# Substitutions in a nanobody against a TusA family sulfurtransferase

The site on the sulfurtransferase TusA family protein from Zhenpiania hominis posed a problem of mixed chemistry. Phenylalanines and a leucine lay among lysines and acidic residues, across strand and helix, so a binder had to cover nonpolar surface while accommodating the neighbouring charges.

Target sequence: MIQIDVRGCACPEPVIKTKKALEGDAAAVEVLVDNKIALQNIKRLASGKGWTFSFEKIDCYFKIIIEK

Starting nanobody: QVQLVESGGGSVQAGGSLRLSCAASGNTSTLAVMGWFRQGPGKEREGVASISTYLGDTYYTDSVKGRFTISQDNAKNTIYLQMNSLKPEDTAMYFCAGRRTDRGPYLRESYYDYWGRGTQVTVSS

Predicted starting complex, target first:
């Protein structure tokens, strides 16, 4: 599983990096974001592709798991 | 630790309305999904409605769609269940529940980590 840490990144960088990683061969990606806007946009990306989206709030950030 | 306290239950005639509240306290930021479950006489506990607290998405079992509305007040760490057009088959103990992971399915009780003690709703014909 590939991990992508995009905490501190401005829109739209979290979505762009997540999309690029998912276009590769990885079956699953872990994405760390620190805001709800990035969380929502990454969910929209995963839903548009029919991929599984889940997250957990960890202190001040979100850990997202996307599975193809 | 999270604590969930339900309120707003009671008795009402068929066709009536009730509003349930569930106040969360403790480490509430970990509650990614909250919801309502119910257990009728002689029945297994079933999911009624749930809400993704960070994303705002809502989910309902088919038998309550159009009649029940789940909502949240993030400032008070509280969710609500507005129950309209109540039927005798809605009679049940209603439980508030919460979970740390936002992942489907959203109405399956085995995925919920925290539970309230329940509030009784009785709908007479």
């Amino acid at each position: 599983m590939i991990q992508i840490d995009v905490r501190g990144c401005a829109c739209p960088e979290p979505v762009i990096k997540t999309k690029k990683a998912l276009e590769g061969d990885a079956a699953a990606v872990e994405v760390l974001v620190d805001n709800k806007i990035a969380l929502q946009n990454i969910k929209r990306l995963a839903s548009g592709k029919g991929w599984t989206f889940s997250f957990e709030k960890i202190d001040c950030y979100f850990k997202i798991i996307i599975e193809k | 630790q999270v604590q969930l306290v339900e309120s707003g239950g009671g008795s009402v005639q068929a066709g009536g309305s009730l509003r349930l509240s569930c106040a969360a306290s403790g480490n509430t930021s970990t509650l990614a999904v909250m919801g309502w479950f119910r257990q009728g006489p002689g029945k297994e506990r079933e999911g009624v409605a749930s809400i993704s607290t960070y994303l705002g998405d809502t989910y309902y079992t088919d038998s309550v769609k159009g009649r029940f509305t789940i909502s949240q007040d993030n400032a008070k760490n509280t969710i609500y269940l507005q129950m309209n057009s109540l039927k005798p088959e809605d009679t049940a103990m209603y439980f508030c529940a919460g979970r740390r992971t936002d992942r489907g399915p959203y109405l399956r009780e085995s995925y919920y980590d925290y539970w309230g003690r329940g509030t009784q709703v009785t709908v007479s014909s």

All structures and binding outcomes were computed, and none was checked by experiment. Numbering is sequential along each chain and follows no antibody scheme.

In the starting nanobody, A32 in CDR1, Y54 and L55 in CDR2, and D102 in CDR3 converged on target F55. Binder D57 and R103 formed salt bridges with target K43 and E67, respectively. Each design was made from the best so far, the incumbent, and compared with it.

## Proline 32 and lysine 59

With A to P at position 32 and Y to K at position 59, the binder was predicted to bind less readily. In CDR1, proline retained contact with target F55 and added K57, while in CDR2, lysine lost tyrosine's glancing contact with target K43. Binder Y54, R100 and T101 gained hydrogen bonds, so the contacts did not readily explain the decline.

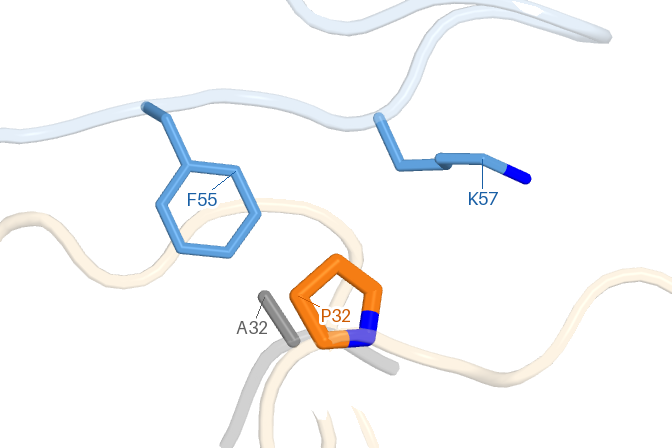
A to P at position 32 is shown with target F55 and K57, the old side chain gray, the new orange and the target's residues blue. Only one of the repeated predictions is pictured each time, with dashes for its possible hydrogen bonds; only those that persist from model to model count as bonds in the text.

## Aspartate 29 and threonine 100

Carrying S to D at position 29 and R to T at position 100, the binder formed a weaker modelled interaction than the incumbent. Position 29 in CDR1 still grazed target K57, and position 100 in CDR3 still skimmed target F55, E56 and K57. Both substitutions lowered the net charge, a possible cost that the contacts did not reveal.

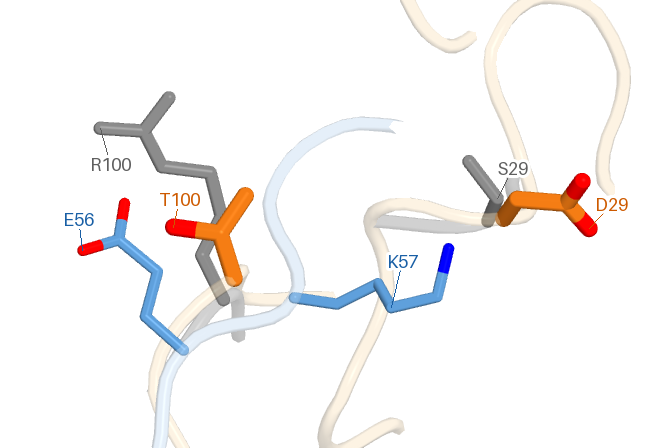
S to D at position 29 and R to T at position 100 appear with target E56 and K57.

## Glutamates 54 and 102

In the variant with Y to E at position 54 and D to E at position 102, the predicted hold was far weaker. No reliable binding arrangement emerged. Binder Y54 had rested against target K36, F55, K57 and F62, and binder D102 had shared a backbone hydrogen bond with target F55. A carboxylate probably suited the tyrosine's aromatic surroundings poorly, although neither substitution was isolated.

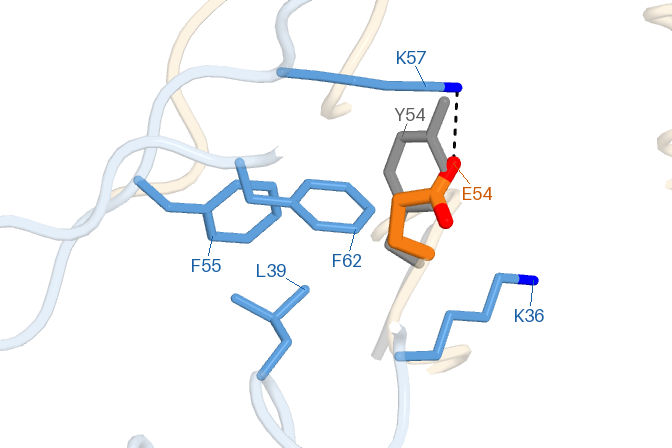
Y to E at position 54 is shown with target K36, L39, F55, K57 and F62.

## Phenylalanine 54 and lysine 57

Given Y to F at position 54 and D to K at position 57, the binder was expected to bind far less readily, and its placement became uncertain. Phenylalanine removed only a hydroxyl, whereas lysine reversed the charge that had paired with target K43. Repulsion was plausible, but a role for the hydroxyl could not be excluded.

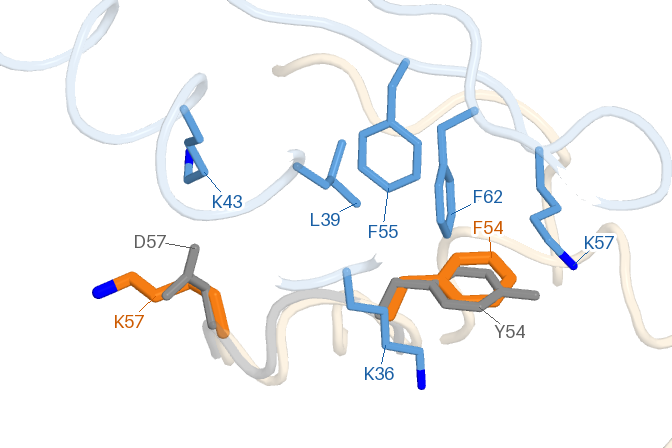
Y to F at position 54 and D to K at position 57 appear with target K36, L39, K43, F55, K57 and F62.

## Isoleucine 29

Carrying S to I at position 29, the binder formed a stronger predicted interaction and became the incumbent. Serine had only brushed target K57, whereas isoleucine lay against D59 in a target loop. The larger side chain presumably covered more surface there, outweighing a lost contact between binder Y54 and target K36.

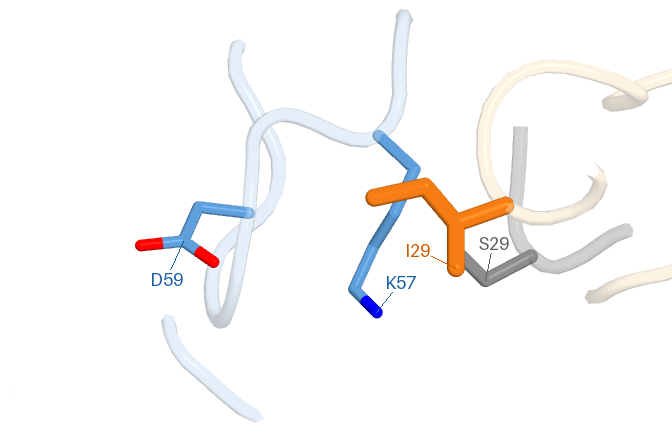
S to I at position 29 is shown with target K57 and D59.

## Asparagine 57 and leucine 59

In the variant with D to N at position 57 and Y to L at position 59, the computed hold was far weaker, with no dependable pose. Both original CDR2 residues had lain near target K43. Neutralizing the aspartate may have removed a useful attraction, though the missing tyrosine could also have mattered.

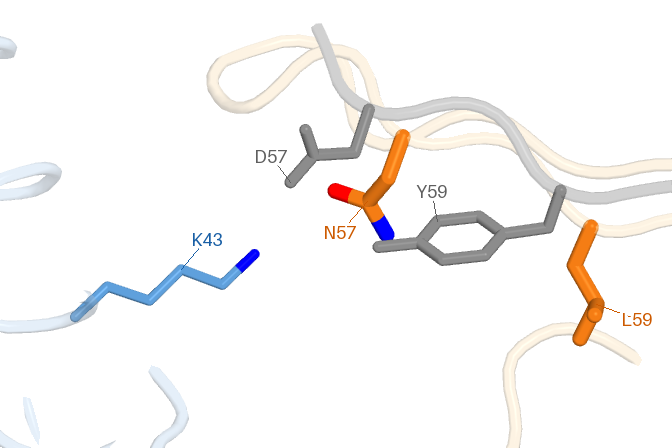
D to N at position 57 and Y to L at position 59 appear with target K43.

## Glutamine 54 and histidine 103

With Y to Q at position 54 and R to H at position 103, the binder was predicted to bind far less readily and could not be reliably placed. Glutamine lacked the ring that had met target F55, K57 and F62. Histidine, shorter and mostly neutral, seemed unlikely to preserve arginine's salt bridge to target E67. Either loss might have sufficed.

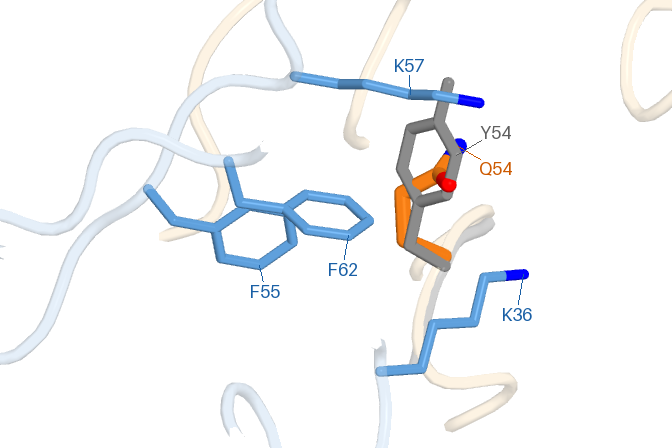
Y to Q at position 54 is shown with target K36, F55, K57 and F62.

## Proline 102

Carrying D to P at position 102, the binder formed a far weaker modelled interaction than the incumbent, with no settled geometry. The aspartate's backbone had hydrogen-bonded to that of target F55. Proline, having no amide hydrogen and a constrained backbone, probably disrupted this pairing with the strand.

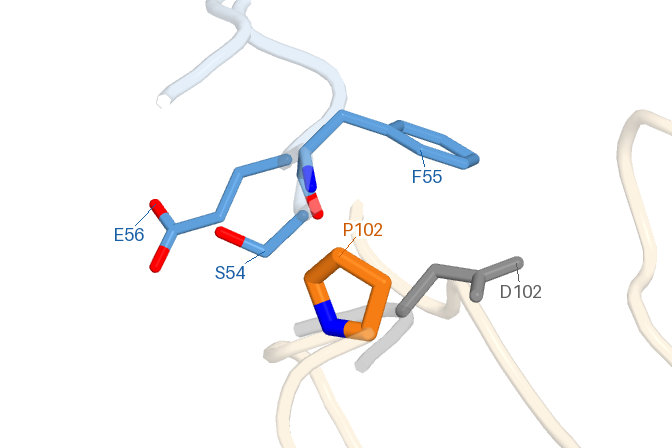
D to P at position 102 is laid onto the earlier design's pose, beside target S54, F55 and E56.

## Isoleucine 55 and aspartate 59

In the variant with L to I at position 55 and Y to D at position 59, the predicted hold was far weaker and the pose unresolved. The leucine had spanned target L39, Q40 and K43 on the helix and F55 on the strand. Branching nearer the backbone may have spoiled that fit, but replacing the tyrosine near target K43 was another possible cause.

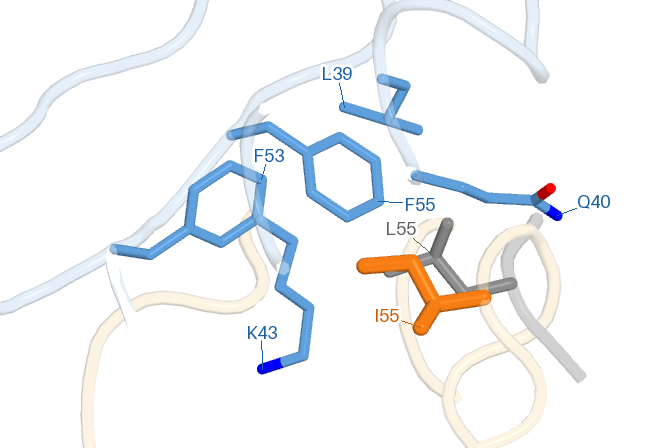
L to I at position 55 appears with target L39, Q40, K43, F53 and F55.

## Tyrosine 102 and proline 104

With D to Y at position 102 and G to P at position 104, the binder was expected to bind more readily, and both substitutions joined I29 in the incumbent. Tyrosine kept the backbone bond and packing with target F55, reached target F53 and hydrogen-bonded to target K43. Its ring and hydroxyl appeared to suit this mixed patch. Proline lightly met target F53, where glycine had made no lasting contact, and may have stiffened CDR3. The gain belonged to the pair.

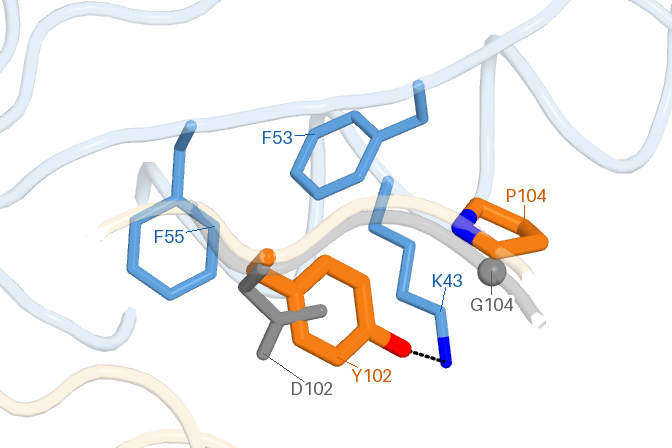
D to Y at position 102 and G to P at position 104 are shown with target K43, F53 and F55.

## Serine 29 and glutamate 102

Carrying I to S at position 29 and Y to E at position 102, the binder formed a far weaker computed interaction than the incumbent. Serine gave up target D59. Glutamate kept the backbone bond to target F55 but lost target F53 and K43. Binder T101 also lost target E56, and binder R103 its bridge to target E67. A new salt bridge from binder R100 to target E56 evidently did not compensate.

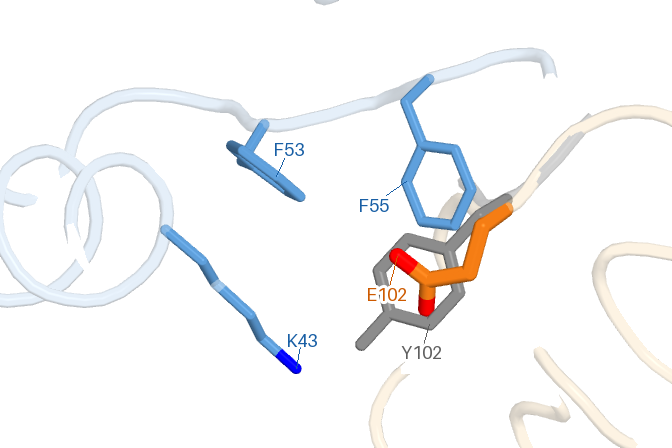
Y to E at position 102 appears with target K43, F53 and F55.

## Phenylalanine 106

In the variant with Y to F at position 106, the predicted hold was essentially unchanged, and the incumbent stayed. Neither ring at this CDR3 position made sustained contact with the target, which probably made the hydroxyl dispensable.

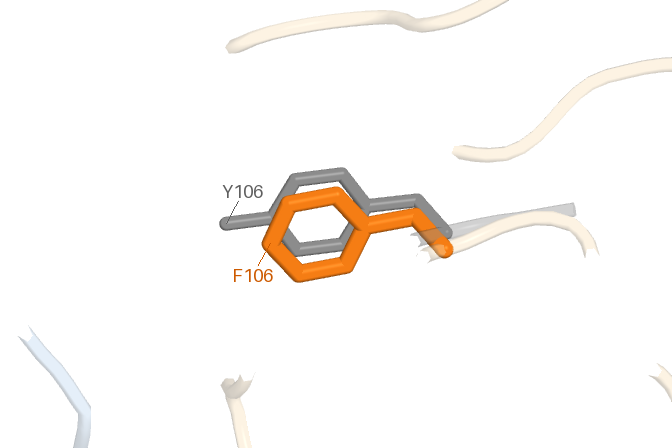
Y to F at position 106 is shown with no target residue close enough to draw.

## Serine 29 and phenylalanine 106

Given I to S at position 29 and Y to F at position 106, the binder was predicted to bind about as before, and neither substitution was kept. Position 106 remained out of contact, serine traded target D59 for a light touch on K57, and binder T101 lost target E56. Those losses appeared tolerable here, which pointed to glutamate 102 as the main cause of the large decline when it accompanied serine 29.

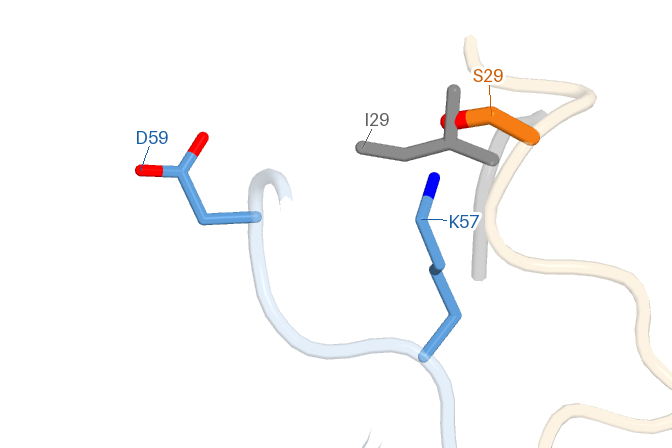
I to S at position 29 appears with target K57 and D59.

## Isoleucine 30

Carrying T to I at position 30, the binder formed a modelled interaction that roughly matched the incumbent's, and the substitution was dropped. Both side chains at this CDR1 position merely skirted target K57, so the added hydrocarbon apparently found little to cover.

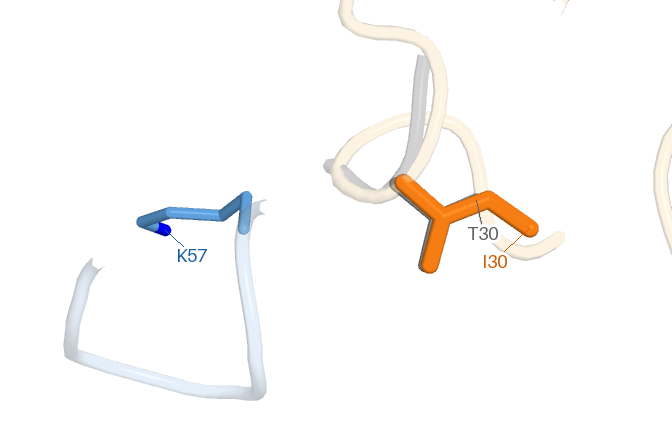
T to I at position 30 is shown with target K57.

## Arginine 29 and methionine 102

In the variant with I to R at position 29 and Y to M at position 102, the computed hold was far weaker. Arginine lost target D59 and only brushed K57. Methionine preserved the contacts with target F55 but not F53 or K43. Binder R100 gained a salt bridge to target E56 as binder T101 lost its hydrogen bond there. A flexible nonpolar chain seemed a poor replacement for tyrosine, though arginine may have contributed.

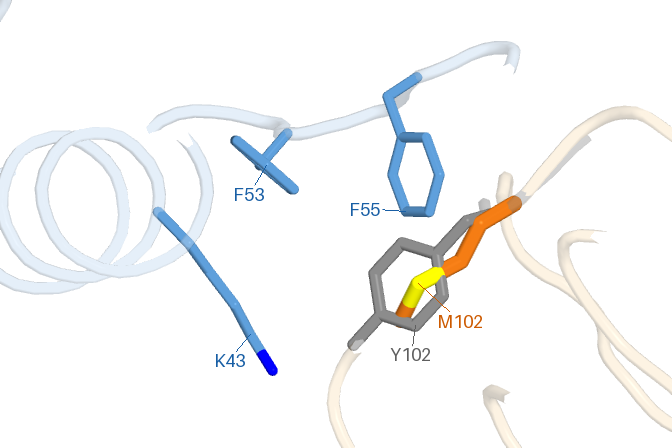
Y to M at position 102 appears with target K43, F53 and F55.

## Alanine 99

With R to A at position 99, the binder was expected to bind less readily. Neither residue engaged the target steadily, yet binder R103 lost its bridge to target E67 while binder P104 settled against target T52. The arginine may therefore have supported the shape of CDR3.

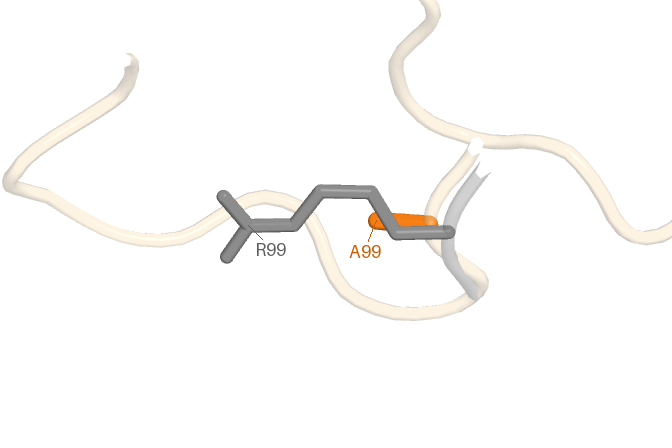
R to A at position 99 is shown with no target residue near enough to draw.

## Isoleucine 29, tyrosine 102 and proline 104 together

The best design combined S to I at position 29, D to Y at position 102 and G to P at position 104. Its interface was confidently modelled, and its predicted binding was far better than the starting nanobody's.

Final sequence: QVQLVESGGGSVQAGGSLRLSCAASGNTITLAVMGWFRQGPGKEREGVASISTYLGDTYYTDSVKGRFTISQDNAKNTIYLQMNSLKPEDTAMYFCAGRRTYRPPYLRESYYDYWGRGTQVTVSS

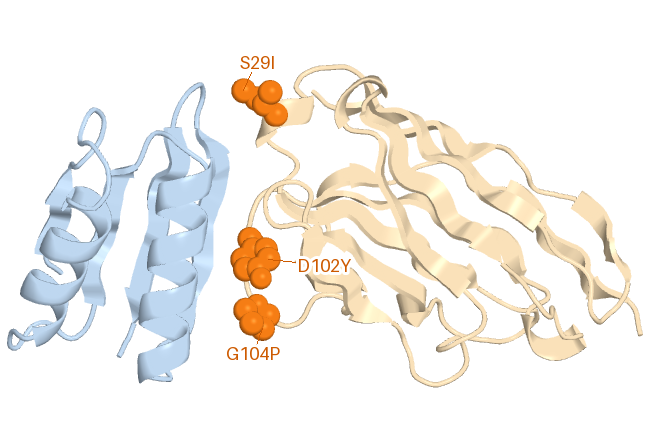
The whole final complex shows the target in pale blue, the binder in pale orange and the substituted side chains as orange spheres.

The predictions favored a binder gathered around target F55, with alanine at position 32, tyrosine at 54, leucine at 55 and a tyrosine at 102 that paired with the strand while reaching target F53 and K43. Proline 104 accompanied that tyrosine, and arginine 103 supplied a charge for target E67. Isoleucine 29 helped initially but appeared dispensable later, while positions 30 and 106 tolerated the substitutions tried.

The predictions disfavored proline at binder position 102, probably glutamate and methionine there too, and alanine in place of arginine 99. Every design that altered CDR2 positions 54, 55, 57 or 59 also fared worse. Although those substitutions always came in pairs, the computed evidence favored keeping that loop's tyrosines, leucine and aspartate intact.